The target is a bacterial ParE-like toxin domain-containing protein.

Target sequence: MKHLTLPRFWQCYHQLPKEIQALADKNYELLKVDPYHPSLHFKKVGRRKQLQSVRVGDSYRALGVEKSEGIVWFWIGTHGDYDAILAQK

Starting nanobody, numbered sequentially along the chain: DVQLVESGGGLVQAGGSLRLSCAASGFTFSNSSMYWGRQAPGKGREWVSGIKFSDGSTAYASSVKGRFTISRDNAKNTLYLQMNNLKPEDTALYYCAKFDFTSWDSDYWGQGTQVTVSS

Backbone model:
């Protein structure tokens, strides 16, 4: 499974606290080699079922969209903002 | 009607400098986070630098940190990228983008301005 990132993902990433950036880096490497690791909570979310979610620490989440070639990660941010995104239709 | 128009690209020798501009219209510029991206020939789009609307904080890709400076002028609705000590690997189509925090697919971007750095 390929993992790609949009430029907007990095815009979100660089707004995070540095310790969260480091954890996101670690979780991205883990996702590539052990996607079912319990700490990731890698799962489908939202109504469209094309969205994928990964946990980054207790209070942060990353979102991707499933495409034919893999997952394209487009966002990372707080759990509260994640809930707001998932509530959109 | 969101519009983003980049300018200031061109041909420059390695070690040289360029200043890119992005004229923005159709939205409240001061309330939007903005970023620069680039796309080299045969490569995907790469995030270069961003600026947060709330506190003006800036961030840079490791490949450009210390050489590039992002800034904005809210009175002129214009985003800037000062590029110093340019290298051949900086050759790309540079575009500015308006970030939409609440949607995964609604960022707007301009058509870009070409930067070519000769060795």
């Amino acid at each position: 499974m390929k993992h790609l990132t949009l430029p907007r993902f990095w815009q979100c990433y660089h707004q995070l606290p540095k310790e969260i950036q480091a954890l996101a880096d670690k979780n991205y490497e883990l996702l590539k080699v052990d996607p079912y690791h319990p700490s990731l909570h890698f799962k489908k979310v939202g109504r469209r079922k094309q969205l994928q979610s990964v946990r980054v620490g207790d209070s942060y989440r990353a979102l991707g969209v499933e495409k034919s070639e893999g997952i394209v990660w487009f966002w990372i941010g707080t759990h509260g903002d994640y809930d707001a995104i998932l509530a959109q239709k | 009607d969101v519009q983003l128009v980049e300018s200031g690209g061109g041909l420059v020798q390695a070690g040289g400098s360029l200043r890119l501009s992005c004229a923005a219209s159709g939205f409240t510029f001061s309330n939007s986070s903005m970023y620069w991206g680039r796309q080299a020939p045969g490569k995907g789009r790469e995030w270069v630098s961003g600026i947060k609307f709330s506190d003006g904080s800036t961030a840079y890709a490791s490949s450009v940190k210390g050489r590039f400076t992002i800034s904005r002028d809210n009175a002129k609705n214009t985003l800037y990228l000062q590029m110093n000590n340019l290298k051949p690997e900086d050759t790309a189509l540079y575009y500015c983008a308006k970030f939409d925090f609440t949607s995964w697919d609604s960022d707007y971007w301009g058509q870009g301005t070409q930067v070519t750095v000769s060795s």

All structures and binding effects here are computational predictions, not experimental measurements.

## A59Y

What happens when A59Y puts an aromatic ring in the binder's CDR2? Predicted binding improves, and this variant becomes the baseline. Alanine rests against the target's helical H14, while tyrosine also reaches Q15, so the gain probably comes from covering more of the helix.

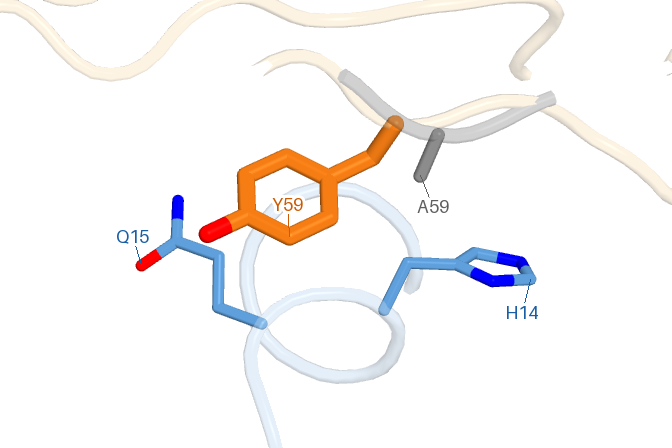
A59Y beside target H14 and Q15, with the old side chain gray, the new one orange and target residues blue. Each close-up shows one of several predicted models, with close polar atoms joined by dashes; the description keeps to bonds found in a majority of the models.

## S103Y

How does a tyrosine fare in CDR3, as S103Y? Predicted binding is essentially unchanged, and the baseline keeps serine. Both residues hydrogen-bond to target R8 through the backbone, which requires no particular side chain.

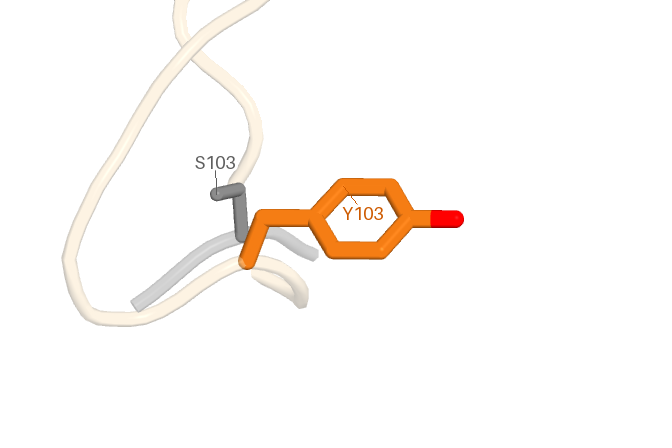
S103Y, with no target residue near enough to draw.

## W104L+D107Y

What if CDR3 takes W104L+D107Y? The variant ranks far lower and is dropped. In the baseline, W104 lies against target L51, F74 and K89, and D107 forms a salt bridge with target R8. Losing the broad ring or the negative charge could explain why the variant cannot be placed reliably.

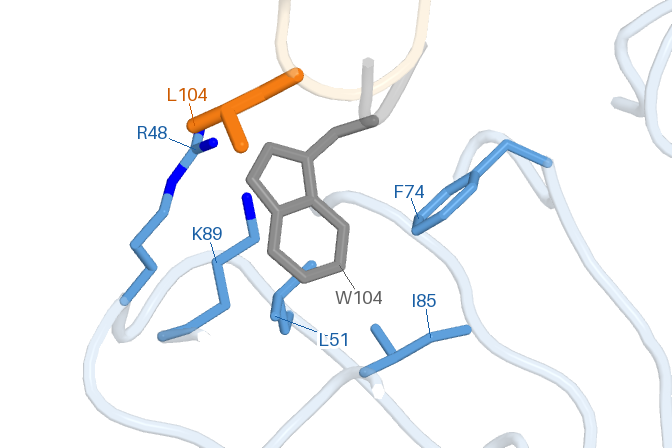
W104L overlaid on the earlier pose, with target R48, L51, F74, I85 and K89.

## Y59F+D107S

Y59F+D107S removes a hydroxyl and a charge: what follows? Predicted affinity is much lower, so neither edit stays. No dependable complex emerges. Phenylalanine could in principle still cover target H14 and Q15, whereas serine cannot form a salt bridge with R8, making D107S the likelier, though unproven, cause.

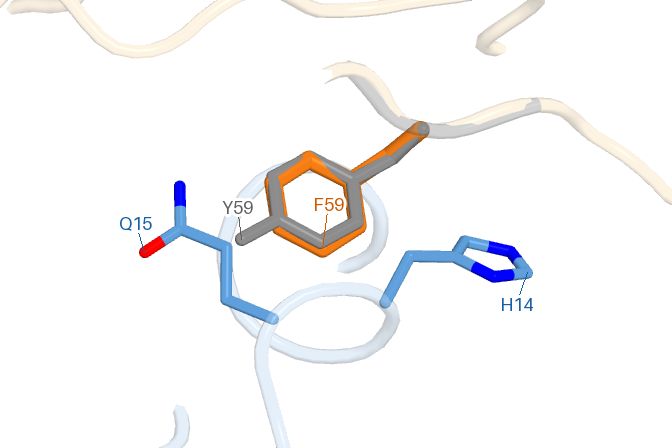
Y59F superimposed on the earlier pose, beside target H14 and Q15.

## I51Y+D105E

Where does I51Y+D105E, spanning CDR2 and CDR3, rank? It ranks higher, and both edits carry forward. I51 only grazes target Q11, while Y51 makes a backbone hydrogen bond to it. D105 brushes target L6, R8, K67 and F74, while E105 holds no lasting contact. The new bond may help, but the two effects cannot be separated.

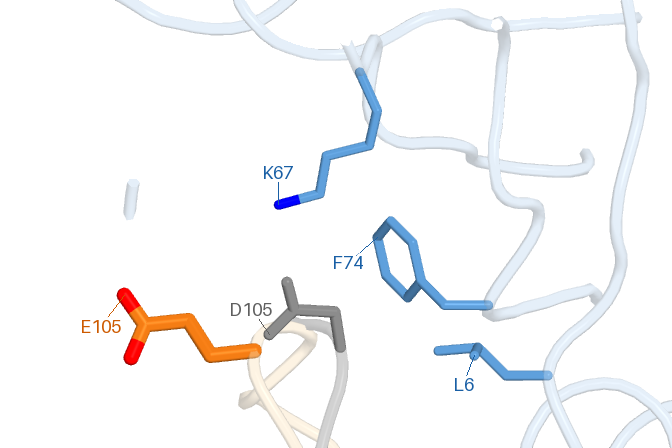
D105E with target L6, K67 and F74.

## K52T

What does the shorter, branched side chain of K52T do in CDR2? It sharply reduces predicted binding, so lysine stays. K52 lies against target Q15, and with threonine the binding arrangement becomes uncertain. Lysine's reach, or perhaps its charge, appears important.

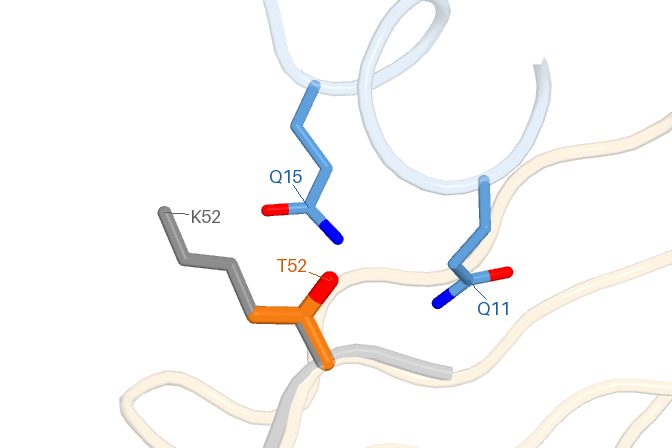
K52T laid onto the earlier pose, near target Q11 and Q15.

## D100R+S103Y

What comes of pairing a charge reversal with a ring in D100R+S103Y? Predicted affinity is higher, making this the new baseline. Binder position 100 keeps its backbone hydrogen bond to target R8. Position 103 trades its own for one to Q88, and the tyrosine settles against target R48, K49, L51, F74, I85 and Q88. Its ring suits this mixture of hydrophobic groups and long polar side chains.

Binder W104 moves off target L51 and F74 and onto R48, while binder S33 and the F101 backbone gain hydrogen bonds to target Q11 and Q88, respectively. Since S103Y alone is neutral on an earlier baseline, any benefit from it may depend on R100 or the intervening edits.

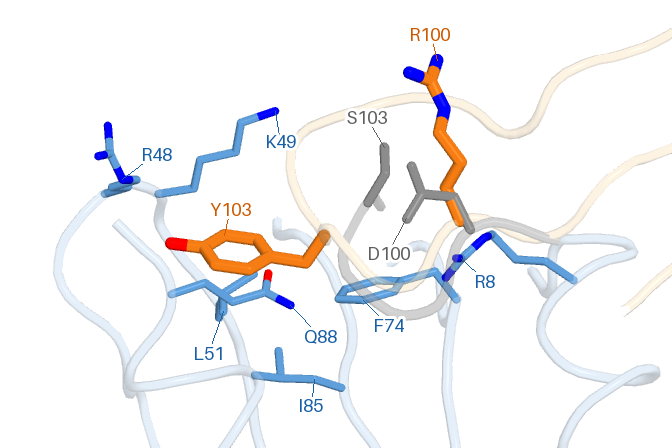
D100R+S103Y among target R8, R48, K49, L51, F74, I85 and Q88.

## T102L

Does the more hydrophobic T102L change anything in CDR3? The ranking holds about level, and threonine is retained. Position 102 goes from skimming target Q88 to bonding with it through the backbone, and binder W104 regains target L51 and F74. Losses may offset this: the binder's S33 and F101 hydrogen bonds disappear, as does its Y35 contact with target P7.

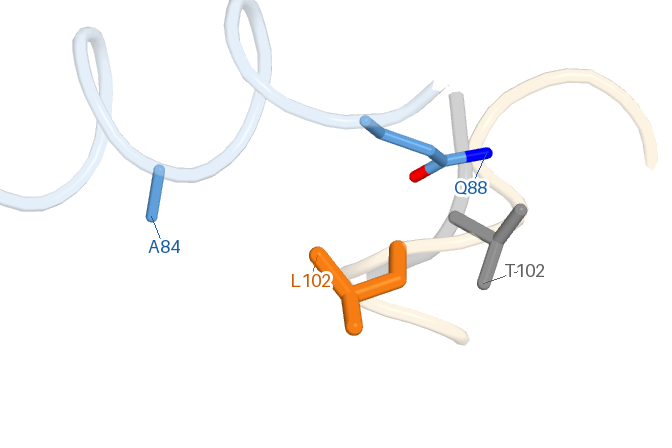
T102L beside target A84 and Q88.

## Y35F

What is the effect of removing a CDR1 hydroxyl with Y35F? Predicted binding is reduced, and the edit is set aside. Either ring sits against target P7, R8 and Q11, so the local contacts do not explain the drop. It may be indirect, since binder F101 loses target A84 and its bond to Q88, and binder Y103 loses target R48.

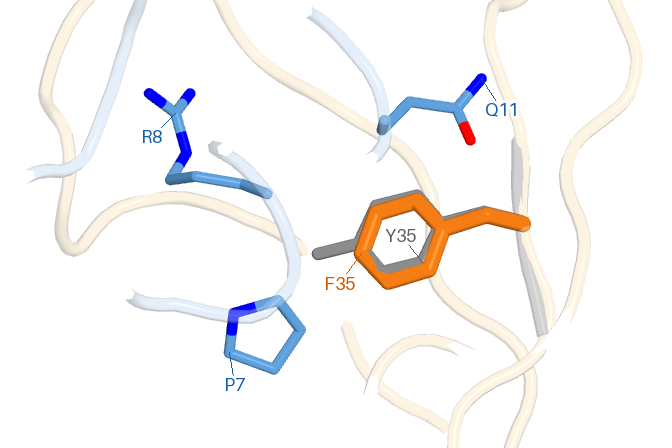
Y35F with target P7, R8 and Q11.

## Y35S+F101D

How does the design respond when Y35S+F101D swaps rings for small polar groups? It ranks far lower, leaving the baseline in place. No trustworthy pose is found. Serine lacks the surface Y35 offers target P7, R8 and Q11. Binder F101 normally meets target D81, A84, I85 and Q88, where aspartate would sacrifice hydrophobic packing and might repel D81.

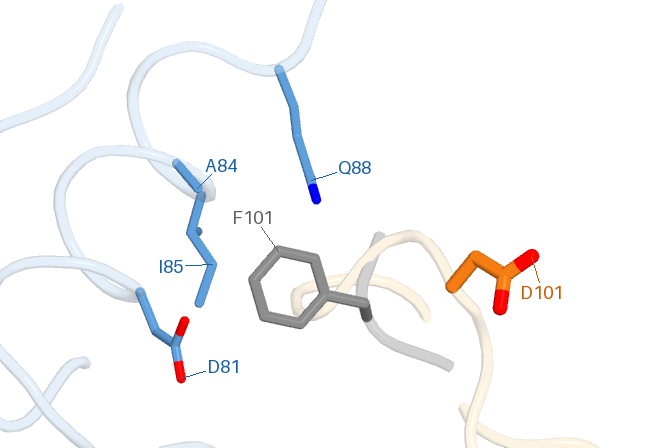
F101D overlaid on the earlier pose, with target D81, A84, I85 and Q88.

## M34E+G50N

What about M34E+G50N, in CDR1 and CDR2? Predicted affinity falls steeply, and both edits are discarded. In the baseline, the M34 backbone bonds to target Q11, which G50 only just reaches. The variant has no reliable placement, perhaps because the added charge or bulk disturbs the nanobody's structure facing Q11.

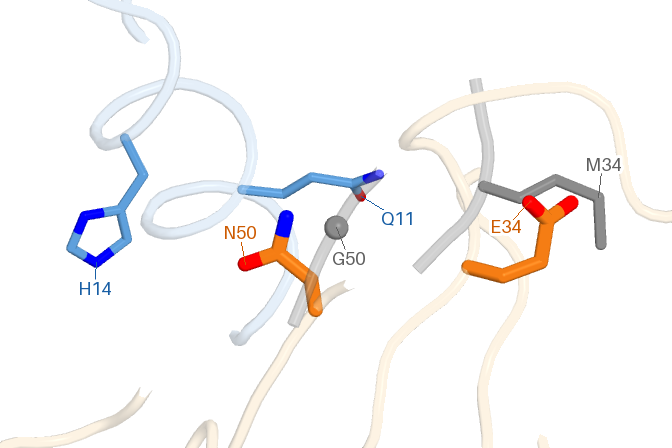
M34E+G50N near target Q11 and H14.

## T102H

How does a polar ring compare with threonine in T102H? The variant ranks lower and is not kept. Histidine turns a glancing contact with target Q88 into packing and a hydrogen bond. However, binder F101 loses its own bond to Q88 and its contact with target A84, and binder S33 releases target Q11. The local gain seems to cost more elsewhere.

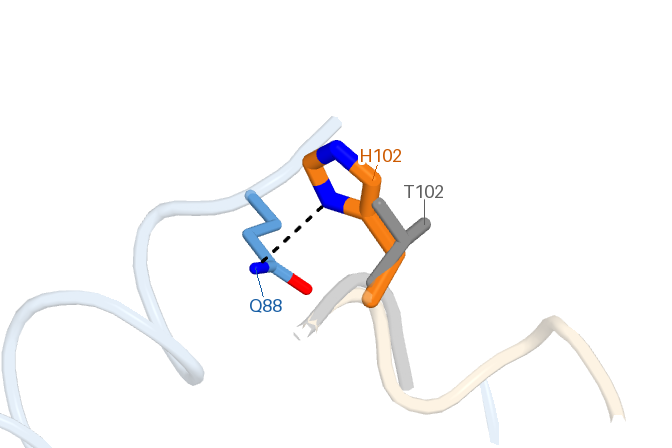
T102H next to target Q88.

## Y103D+W104V

What results from replacing neighboring CDR3 aromatics with Y103D+W104V? Predicted binding is reduced, so both rings remain. D103 leaves the target patch around L51, F74 and I85 and merely brushes R8. V104 meets target K49 and F74, where tryptophan spans R48, K49, Q88 and K89. A new salt bridge from binder E105 to target K67 apparently cannot repay the lost coverage.

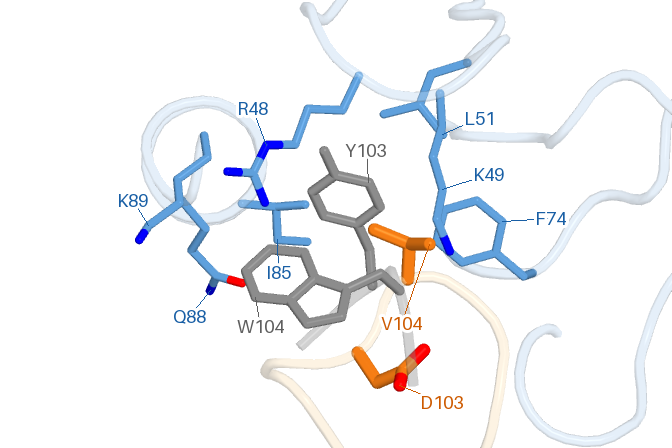
Y103D+W104V with target R48, K49, L51, F74, I85, Q88 and K89.

## F99G+F101L

And if F99G+F101L replaces the CDR3 phenylalanines? Predicted affinity is far lower, and the baseline stands. Glycine gives up F99's packing against target R8 and C12. Leucine preserves the backbone bond to target Q88 but not the packing around D81, A84 and I85. New backbone bonds from binder T102 and E105 to R8 seem a poor substitute.

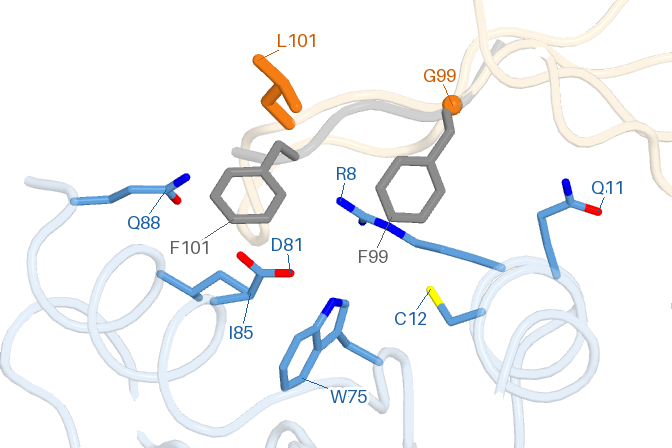
F99G+F101L amid target R8, Q11, C12, W75, D81, I85 and Q88.

## S33T+Y35R

How does CDR1 respond to S33T+Y35R? The ranking drops a long way, and the pair is rejected. Baseline S33 bonds to target Q11 and Y35 covers P7, R8 and Q11, but the variant's pose is unresolved. A positive charge beside target R8 is a plausible problem, although S33T may contribute.

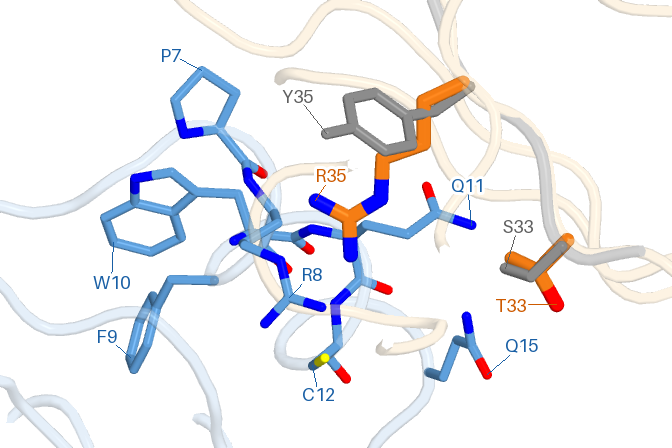
S33T+Y35R on the earlier pose, with target residues including P7, R8 and Q11.

## F101T+D107W

What happens when F101T+D107W removes one CDR3 aromatic and adds another? Predicted binding is greatly reduced, and neither edit is adopted. With no convincing complex, the explanation is tentative: threonine offers less surface to the target helix around A84, and tryptophan cannot balance the charge of target R8.

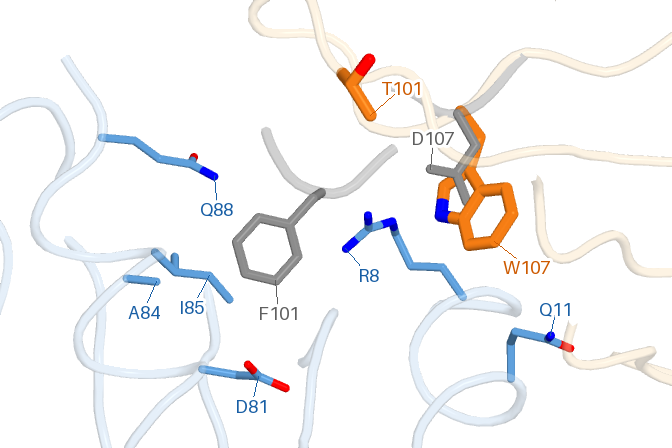
F101T+D107W on the earlier pose, with target R8, Q11, D81, A84, I85 and Q88.

## What the predictions favor

The best design carries I51Y+A59Y+D100R+S103Y+D105E and ranks far higher than the start.

Its sequence: DVQLVESGGGLVQAGGSLRLSCAASGFTFSNSSMYWGRQAPGKGREWVSGYKFSDGSTYYASSVKGRFTISRDNAKNTLYLQMNNLKPEDTALYYCAKFRFTYWESDYWGQGTQVTVSS

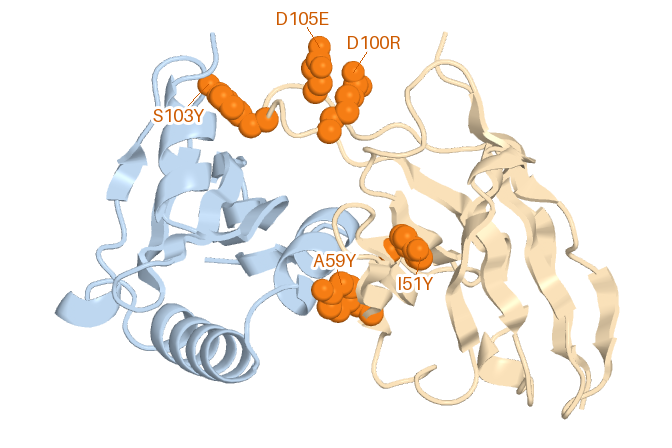
The whole final complex, with the target pale blue, the binder pale orange and side chains that differ from the start as orange spheres.

Along the target helix from P7 to Q15, the predictions favor aromatic cover from binder Y35, Y59 and F99, with tyrosine preferred over phenylalanine at 35. They also favor lysine at 52 against target Q15 and, judging from paired edits, an acidic residue at 107 opposite target R8. Framework R45, W47 and W109 touch this helix too, but are untested.

On the target surface around L51, F74, I85 and Q88, the favored binder presents large rings at 101, 103 and 104, again on the evidence of paired edits. The predictions argue against shrinking the interface aromatics, replacing them with charges, or adding a local hydrogen bond at the expense of existing ones to target Q11 and Q88.